User: A tryptophan sits almost at the tip of this target's chain, offering a broad aromatic ring in a sequence rich in acidic residues. The target is a DUF2442 domain-containing protein from Bacteroidia, and the binder is a nanobody.

Target sequence: MWIEVTNASYLDGYRILVRFNDGASRVCDFSELVKRYPVFRPLADLSLFRRFRVTDTLEWEDGRIDIAPEYLYENGVPA

Starting nanobody: QLQLVETGGGLVKPGGSLRLSCVVSGFYLKFYPMAWVRQAPGKELEWVSSILGPRNRTYYEDSVKGRFTISTDNAKNTLYLQMSSLKPEDTAVYYCARERRRRRRFIYWGQGTQVTVSS

This is the structural model for those sequences.
Amino acid sequence: MWIEVTNASYLDGYRILVRFNDGASRVCDFSELVKRYPVFRPLADLSLFRRFRVTDTLEWEDGRIDIAPEYLYENGVPA
Amino acid sequence: QLQLVETGGGLVKPGGSLRLSCVVSGFYLKFYPMAWVRQAPGKELEWVSSILGPRNRTYYEDSVKGRFTISTDNAKNTLYLQMSSLKPEDTAVYYCARERRRRRRFIYWGQGTQVTVSS
């Protein structure tokens, strides 16, 4: 079964609580991604960061910025 | 700019092996699912293999399972397909692509590399 994001809620800072189609939840902290990788740097603007959208993963800017749900699943902290 | 360049194709006898490479620039492949797809003459595109996530979970179409191995080298931002026990039905143009999983969509493509398996 492929891992997909089913729900997400903003927590604080650069942290989002993410739920997956297998029932798992992860707290995903984007602060290092925003600092280190040019593709994620626009998300340093917290108003933009908070305007995420849930499809099968997290997306910003109408899909211009995204990340694999597997990355979130494997690198997030179990909640 | 975004660029995916496939290499490593060629003519090989049945039972032989080839290693395909795909050098990616313009995005970090470690953050996105990547795939090999192929198109045989007169046929539709066929998904071959995918590699997902930081732990490199791998998936294979049934007809290639046990014969093909997908892998990455994140330091070189390069995707590989090691093909062994090649059969004439593996003859196709092979493309590497970035996969958007929800729809089995492939959103960036290379030009492809020809693999021909023939006596």

Where does this design stand?

Reply: It has no reliably predicted position on the target. Every structure and every verdict on binding here is computed, not measured. Numbering runs sequentially along each chain, with no antibody scheme, so the target's tryptophan is W2.

User: Does P33I reduce the binder's predicted affinity for the target?

Reply: No, it raises predicted affinity. The binder now takes a definite position, with I33 in CDR1 just brushing target A68 and E70. Such light contact explains little, though removing proline may free the backbone to adopt a more suitable shape. This becomes the best design so far.

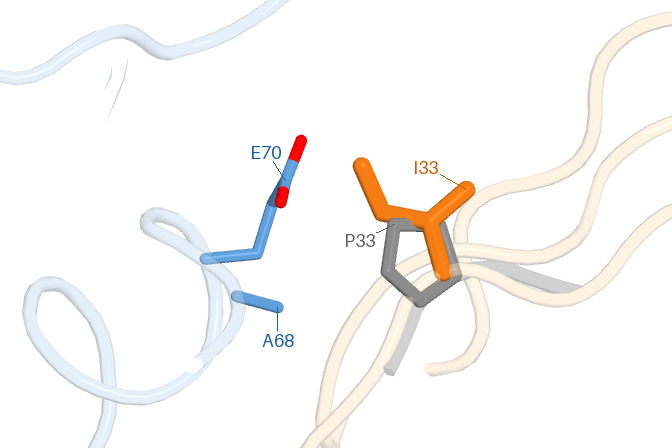
P33I beside target A68 and E70, with the old side chain gray, the new one orange and target residues blue. Throughout, dashed lines are the polar contacts of just the one model drawn; a bond that most other predictions lack is treated as absent in the text.

User: Assess whether R100L damages predicted binding.

Reply: It does; predicted binding suffers. In CDR3, R100 forms a hydrogen bond to target T55 and salt bridges with D56, E59 and D66. Leucine offers this acidic patch neither charge nor side-chain hydrogen bonds, which probably explains why the binder's placement becomes uncertain. R100 stays.

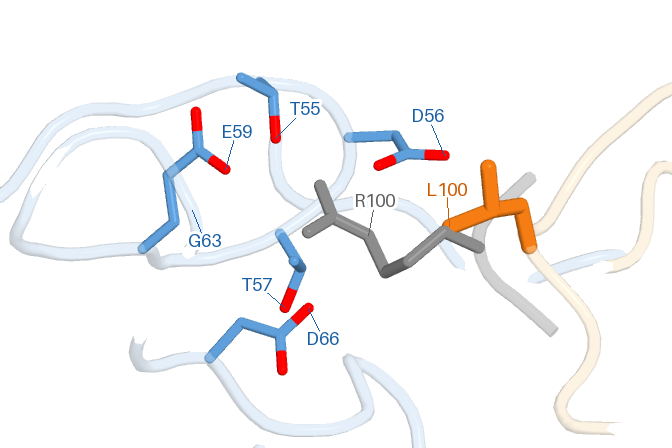
R100L among target T55, D56, E59 and D66.

User: Is modelled binding diminished in the variant with F31W, Y59F and R100K?

Reply: Yes, modelled binding is greatly diminished. F31 in CDR1 nestles among target L33, Y37, F40, I67 and Y71, its backbone hydrogen-bonded to that of A68. Y59 in CDR2 rests on target W2, and R100 holds the acidic patch. The variant has no dependable placement and is dropped. Tryptophan may crowd the hydrophobic pocket, but this trial cannot separate the edits.

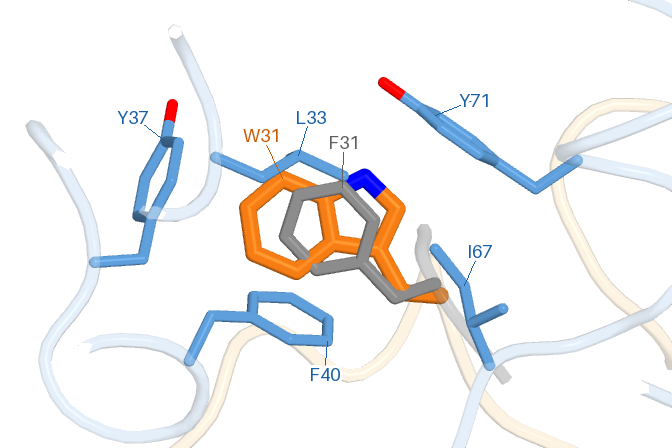
F31W among target L33, Y37, F40, I67 and Y71.

User: Does Y28P reduce the computed affinity?

Reply: No, computed affinity rises. Both residues lie against target Y37, so the contacts do not explain the gain. Proline may steady this part of CDR1 in a useful shape. Y28P joins P33I in the best design so far.

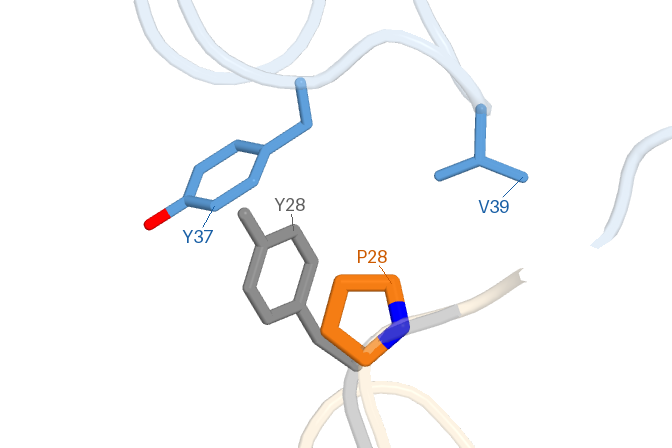
Y28P beside target Y37 and V39.

User: Assess whether F31R, G53Y and R57Y together damage predicted binding.

Reply: They do; predicted binding suffers badly. F31R puts a charge where a ring fills the target's hydrophobic pocket. In CDR2, G53 and R57 only graze target E70 and E74 respectively, and tyrosines may not fit there. Any of these could explain why the variant finds no convincing position, and none is kept.

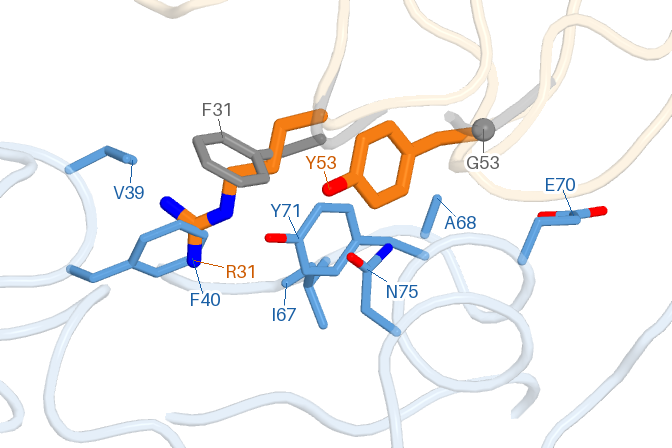
F31R and G53Y, laid onto the earlier design's pose, near target F40, I67, E70 and Y71.

User: Is modelled binding diminished in the R101M variant?

Reply: Yes, it is predicted to be diminished. R101 in CDR3 lies against target W2, whereas methionine meets D56, T57 and P69 instead. The binder's R100 also loses its salt bridge to target D56. The new packing apparently fails to repay those losses, so R101 stays.

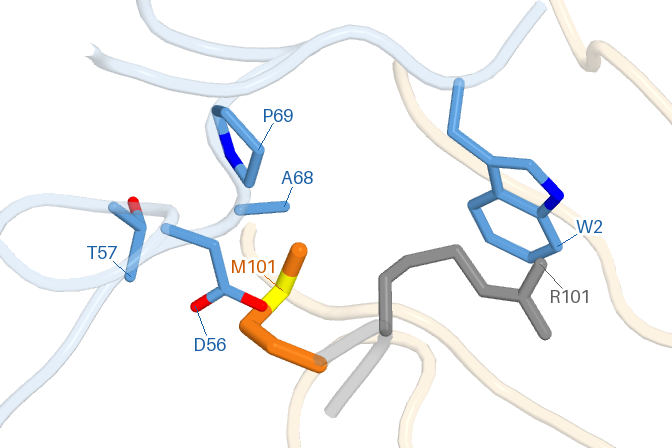
R101M with target W2, D56, T57 and P69.

User: Do I33A, L52A and R102Y reduce the expected affinity?

Reply: No, they raise expected affinity greatly. Y102 in CDR3 keeps the backbone hydrogen bond and packing with target D56 and adds packing on T55. A33 gives up packing on target E70, while A52 in CDR2 keeps E70 but leaves W2. The smaller side chains may let the surfaces resettle: framework W47 now reaches target W2, and binder R57 reaches target I3 and E70. Binder Y32 loses its hold on target D66, and R100 its bond to target T55. All three edits carry forward, with no single one earning the credit.

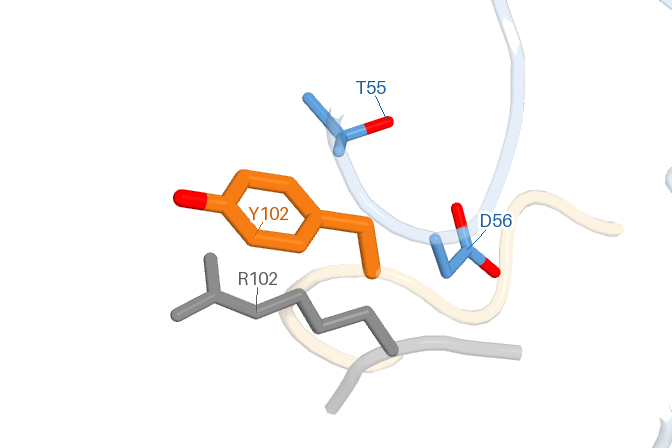
R102Y beside target T55 and D56.

User: Assess whether Y32N damages computed binding.

Reply: It does; computed binding suffers severely. Y32 in CDR1 leans on target I67, while the shorter, polar asparagine only skims D66 and A68. Losing that hydrophobic contact seems to outweigh a salt bridge gained between binder R100 and target E59. Y32 stays.

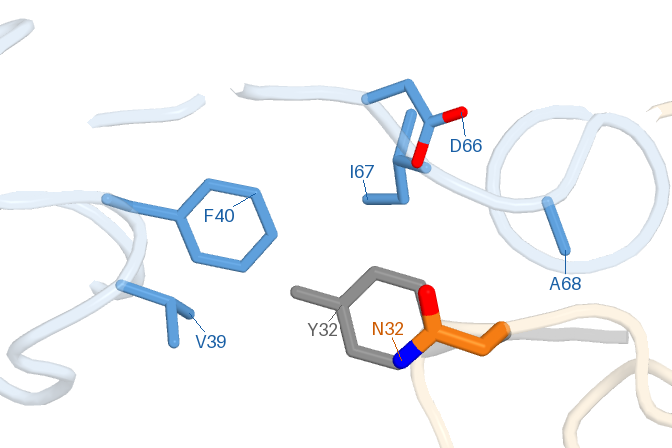
Y32N near target D66, I67 and A68.

User: Is predicted binding diminished with Y59N, R100K and I107F?

Reply: Yes, predicted binding is diminished. N59 still touches target W2 but lacks tyrosine's hydrogen bond to E70. K100 gives up arginine's contacts with target G63, keeps D66, and adds bonds to T55, D56 and E59. Position 107 in CDR3 makes no lasting contact either way. The lost bonds may matter more than the new ones, but the cause is unresolved. The edits are dropped.

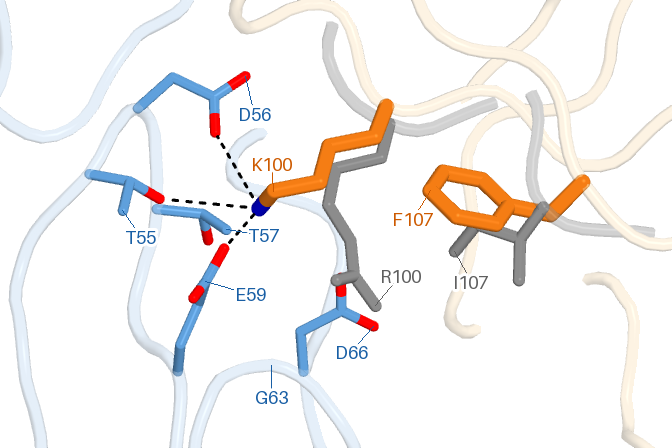
R100K and I107F with target T55, D56, E59, G63 and D66.

User: Do P28A, R100Y and I107F reduce the modelled affinity?

Reply: Yes, they reduce modelled affinity sharply. Y100 hydrogen-bonds to target E59 but cannot replace the salt bridge to D66. A28 loses proline's current contact with target V39, F107 makes no stable contact, and binder R57 loses its salt bridge to target E74. Poorer charge pairing is a plausible contributor. Nothing carries forward.

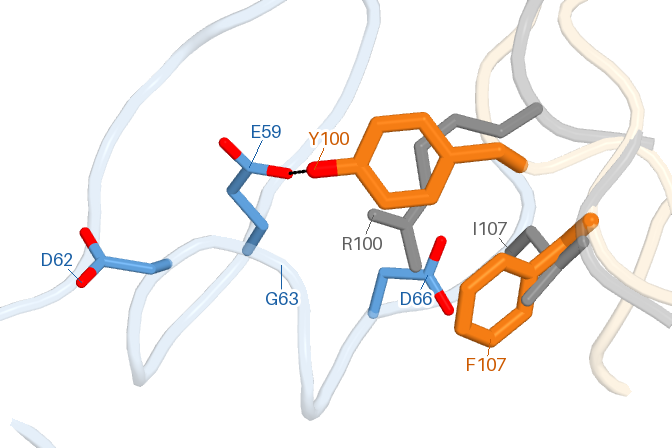
R100Y and I107F with target E59, G63 and D66.

User: Assess whether F31E, P54Q and Y59V damage predicted binding.

Reply: They do; predicted binding suffers heavily, and the binder can no longer be placed with confidence. Glutamate is costly to bury in a hydrophobic pocket like the one F31 occupies. The other edits remove a CDR2 proline resting on target Y71 and E74, and the tyrosine that engages target W2 and E70. Each could contribute, and all are discarded.

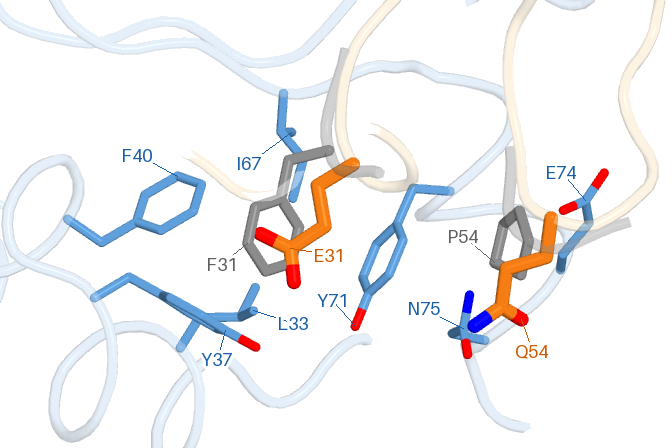
F31E and P54Q with target Y37, F40, Y71 and E74.

User: Is computed binding diminished in the R55K variant?

Reply: No, computed binding is about the same. Either CDR2 residue lies against target E74 and hydrogen-bonds to it through the backbone, which probably makes the swap between long, positive side chains easy to tolerate. With no clear gain, R55 stays.

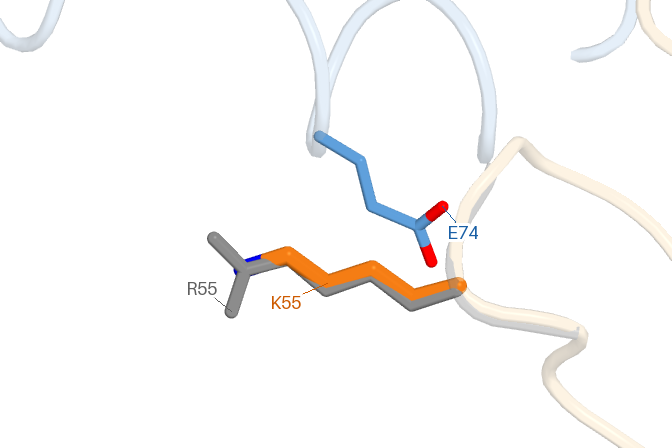
R55K beside target E74.

User: Does F31W alone reduce the predicted affinity?

Reply: Yes, it reduces predicted affinity greatly. Tryptophan keeps the backbone bond to target A68 and most of the pocket contacts, but loses I67. Next door, binder K30 loses its hydrogen bond and packing with target Y37. The pocket appears sized for phenylalanine, with the larger ring seating less well. F31 stays.

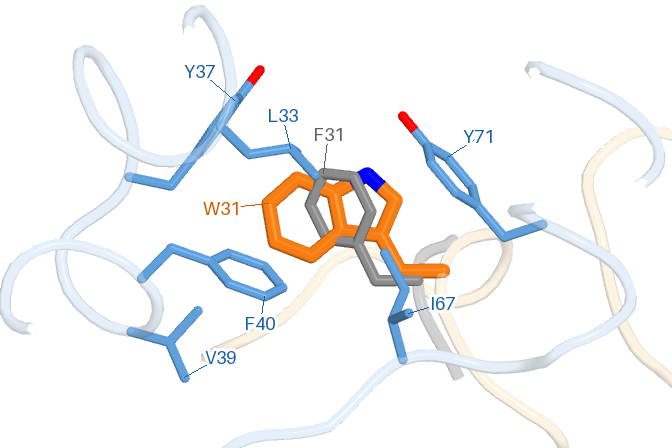
F31W with target L33, Y37, F40, I67 and Y71.

User: Assess whether G53L damages modelled binding.

Reply: It does; modelled binding suffers badly. Glycine lightly touches target E70, Y71 and E74, and leucine adds no firm packing. Binder R55 loses its backbone bond to target E74, although R55 and R100 gain salt bridges to target E74 and E59. CDR2 may need glycine's small size or backbone freedom, so G53 stays.

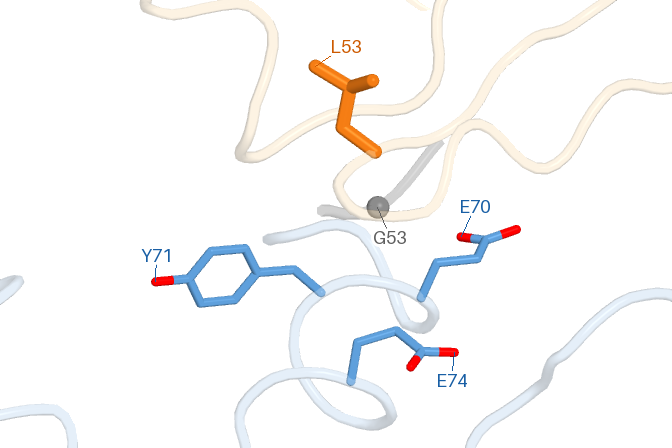
G53L near target E70, Y71 and E74.

User: Is expected binding diminished with G26D, R100N and R101Y?

Reply: Yes, expected binding is much diminished. N100 merely grazes target D66, and Y101 trades packing on target W2 and a salt bridge with E70 for packing on T55. D26 in CDR1 loses glycine's faint touch on target V39. Removing positive charges while adding a negative one probably suits this acidic surface poorly. The edits are dropped.

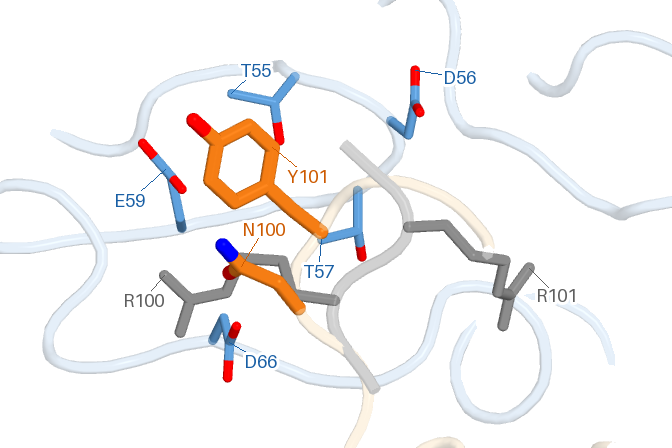
R101Y and R100N near target T55, D56, E59 and D66, with the old binder laid onto the new pose.

User: Do Y32L, P54N and R101K reduce the computed affinity?

Reply: Yes, computed affinity falls steeply. L32 loses target I67, K101 leaves target W2 and E70 for D56, and binder Y102 comes off target T55. N54 adds hydrogen bonds to target E74 and N75, and binder F27 and E99 gain packing, but these apparently do not compensate. The best design so far is unchanged.

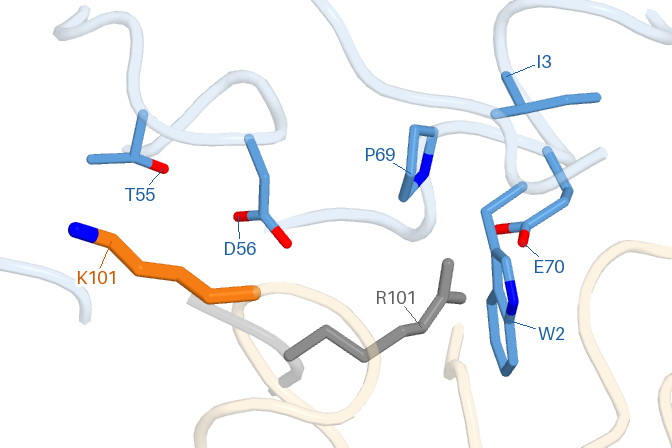
R101K with target W2, T55, D56 and E70.

User: Assess whether Y32W, R55K and R100Y damage predicted binding.

Reply: They do; predicted binding suffers. W32 exchanges target I67 for V39, F40 and hydrogen bonds with D66, while K55 keeps arginine's contacts. Y100 still rests on target G63 but loses the hydrogen bond there and the salt bridge to D66. Since R55K alone changes little, the other edits are likelier causes. None is kept.

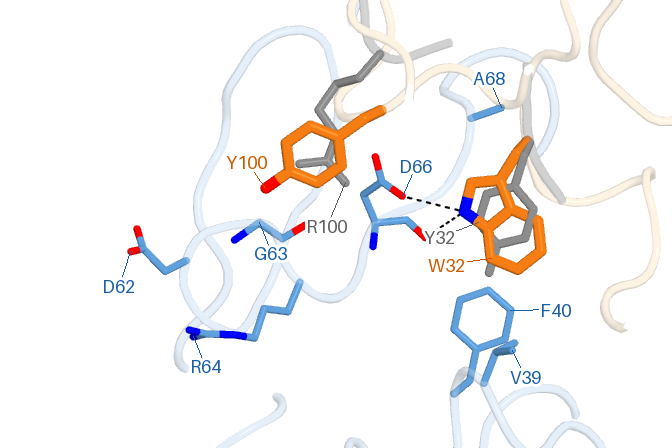
Y32W and R100Y with target V39, F40, G63 and D66.

User: Is modelled binding diminished with K30V, A33I and E99Q?

Reply: No; modelled binding is enhanced. Isoleucine returns to position 33 and presses on target W2 and E70, where alanine only brushes A68. V30 in CDR1 gives up lysine's contacts with target Y37. Q99 in CDR3 still just skims target W2 but removes a negative charge, and binder R101 switches its salt bridge from target E70 to E4. Fuller packing and less repulsion may both help. All three edits carry forward.

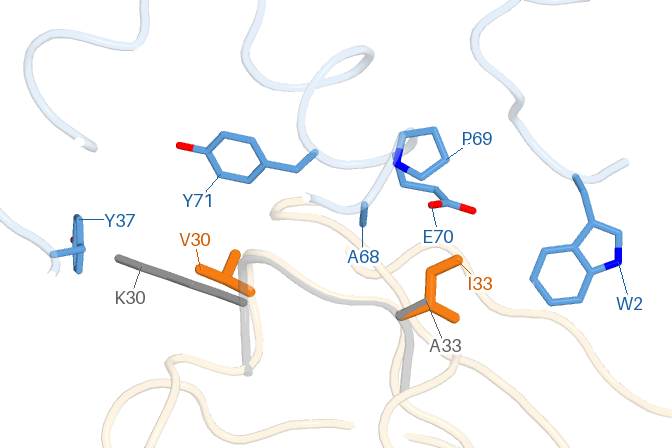
A33I and K30V with target W2, Y37, E70 and Y71.

User: Do A52P, Q99E and R101W reduce the predicted affinity?

Reply: Yes, they reduce predicted affinity greatly. W101 packs against target E4, D56 and P69 and hydrogen-bonds to D56, but loses W2 and the E4 salt bridge. E99 restores a negative charge. P52 still meets target E70 yet may distort CDR2, since binder R55 loses its backbone bond to target E74. Binder I33 also comes off target W2 and E70. The edits are discarded.

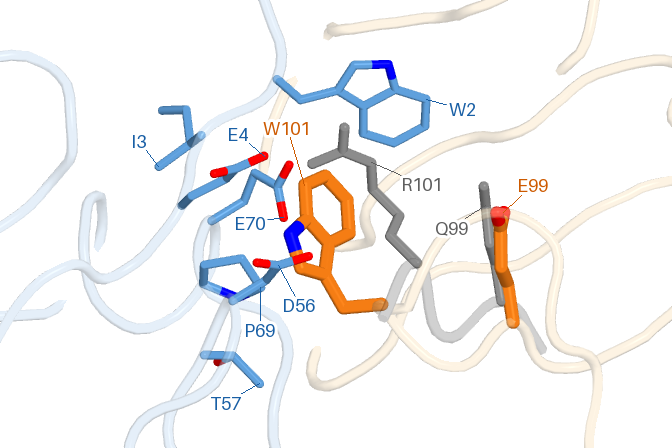
R101W and Q99E with target W2, E4, D56 and P69.

User: Which design is best overall?

Reply: The one carrying Y28P, K30V, P33I, L52A, E99Q and R102Y. It is predicted to bind far better than the start, with a confidently modelled interface.

Final nanobody: QLQLVETGGGLVKPGGSLRLSCVVSGFPLVFYIMAWVRQAPGKELEWVSSIAGPRNRTYYEDSVKGRFTISTDNAKNTLYLQMSSLKPEDTAVYYCARQRRYRRRFIYWGQGTQVTVSS

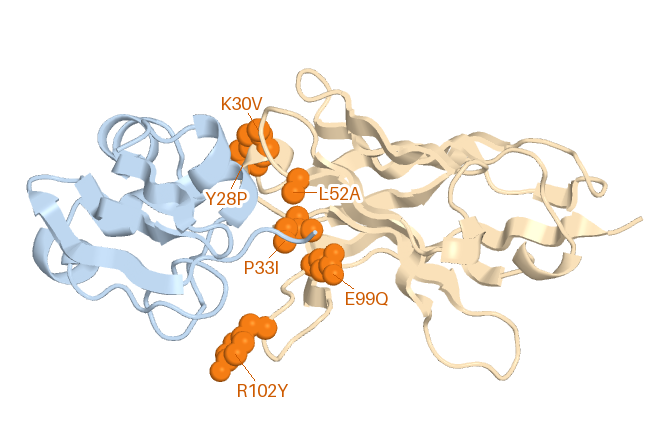
The whole final complex, with the target pale blue, the binder pale orange and side chains that differ from the start as orange spheres.

User: What does this target want from a binder?

Reply: The predictions favor phenylalanine at binder position 31, in the pocket formed by target L33, Y37, F40, I67 and Y71, with tyrosine beside it at 32 and proline at 28. They favor surrounding target W2 with binder I33, W47, S50, Y59 and R101, with Y59 also hydrogen-bonding to target E70.

In CDR3 they favor arginines facing the acids: R98 pairs with target D66, R100 with target E59 and D66, and R101 with target E4. Tyrosine at 102 and alanine at 52 suit the modelled interface, though neither is tested alone. In CDR2, compact G53 and P54 lie by the target's helix at Y71 and E74, R57 pairs with target E74, and position 55 accepts arginine or lysine.

The predictions argue against a charge or a larger ring at 31, a short polar residue at 32, bulk at 53, and replacing R100 or R101, even when the substitute makes new contacts.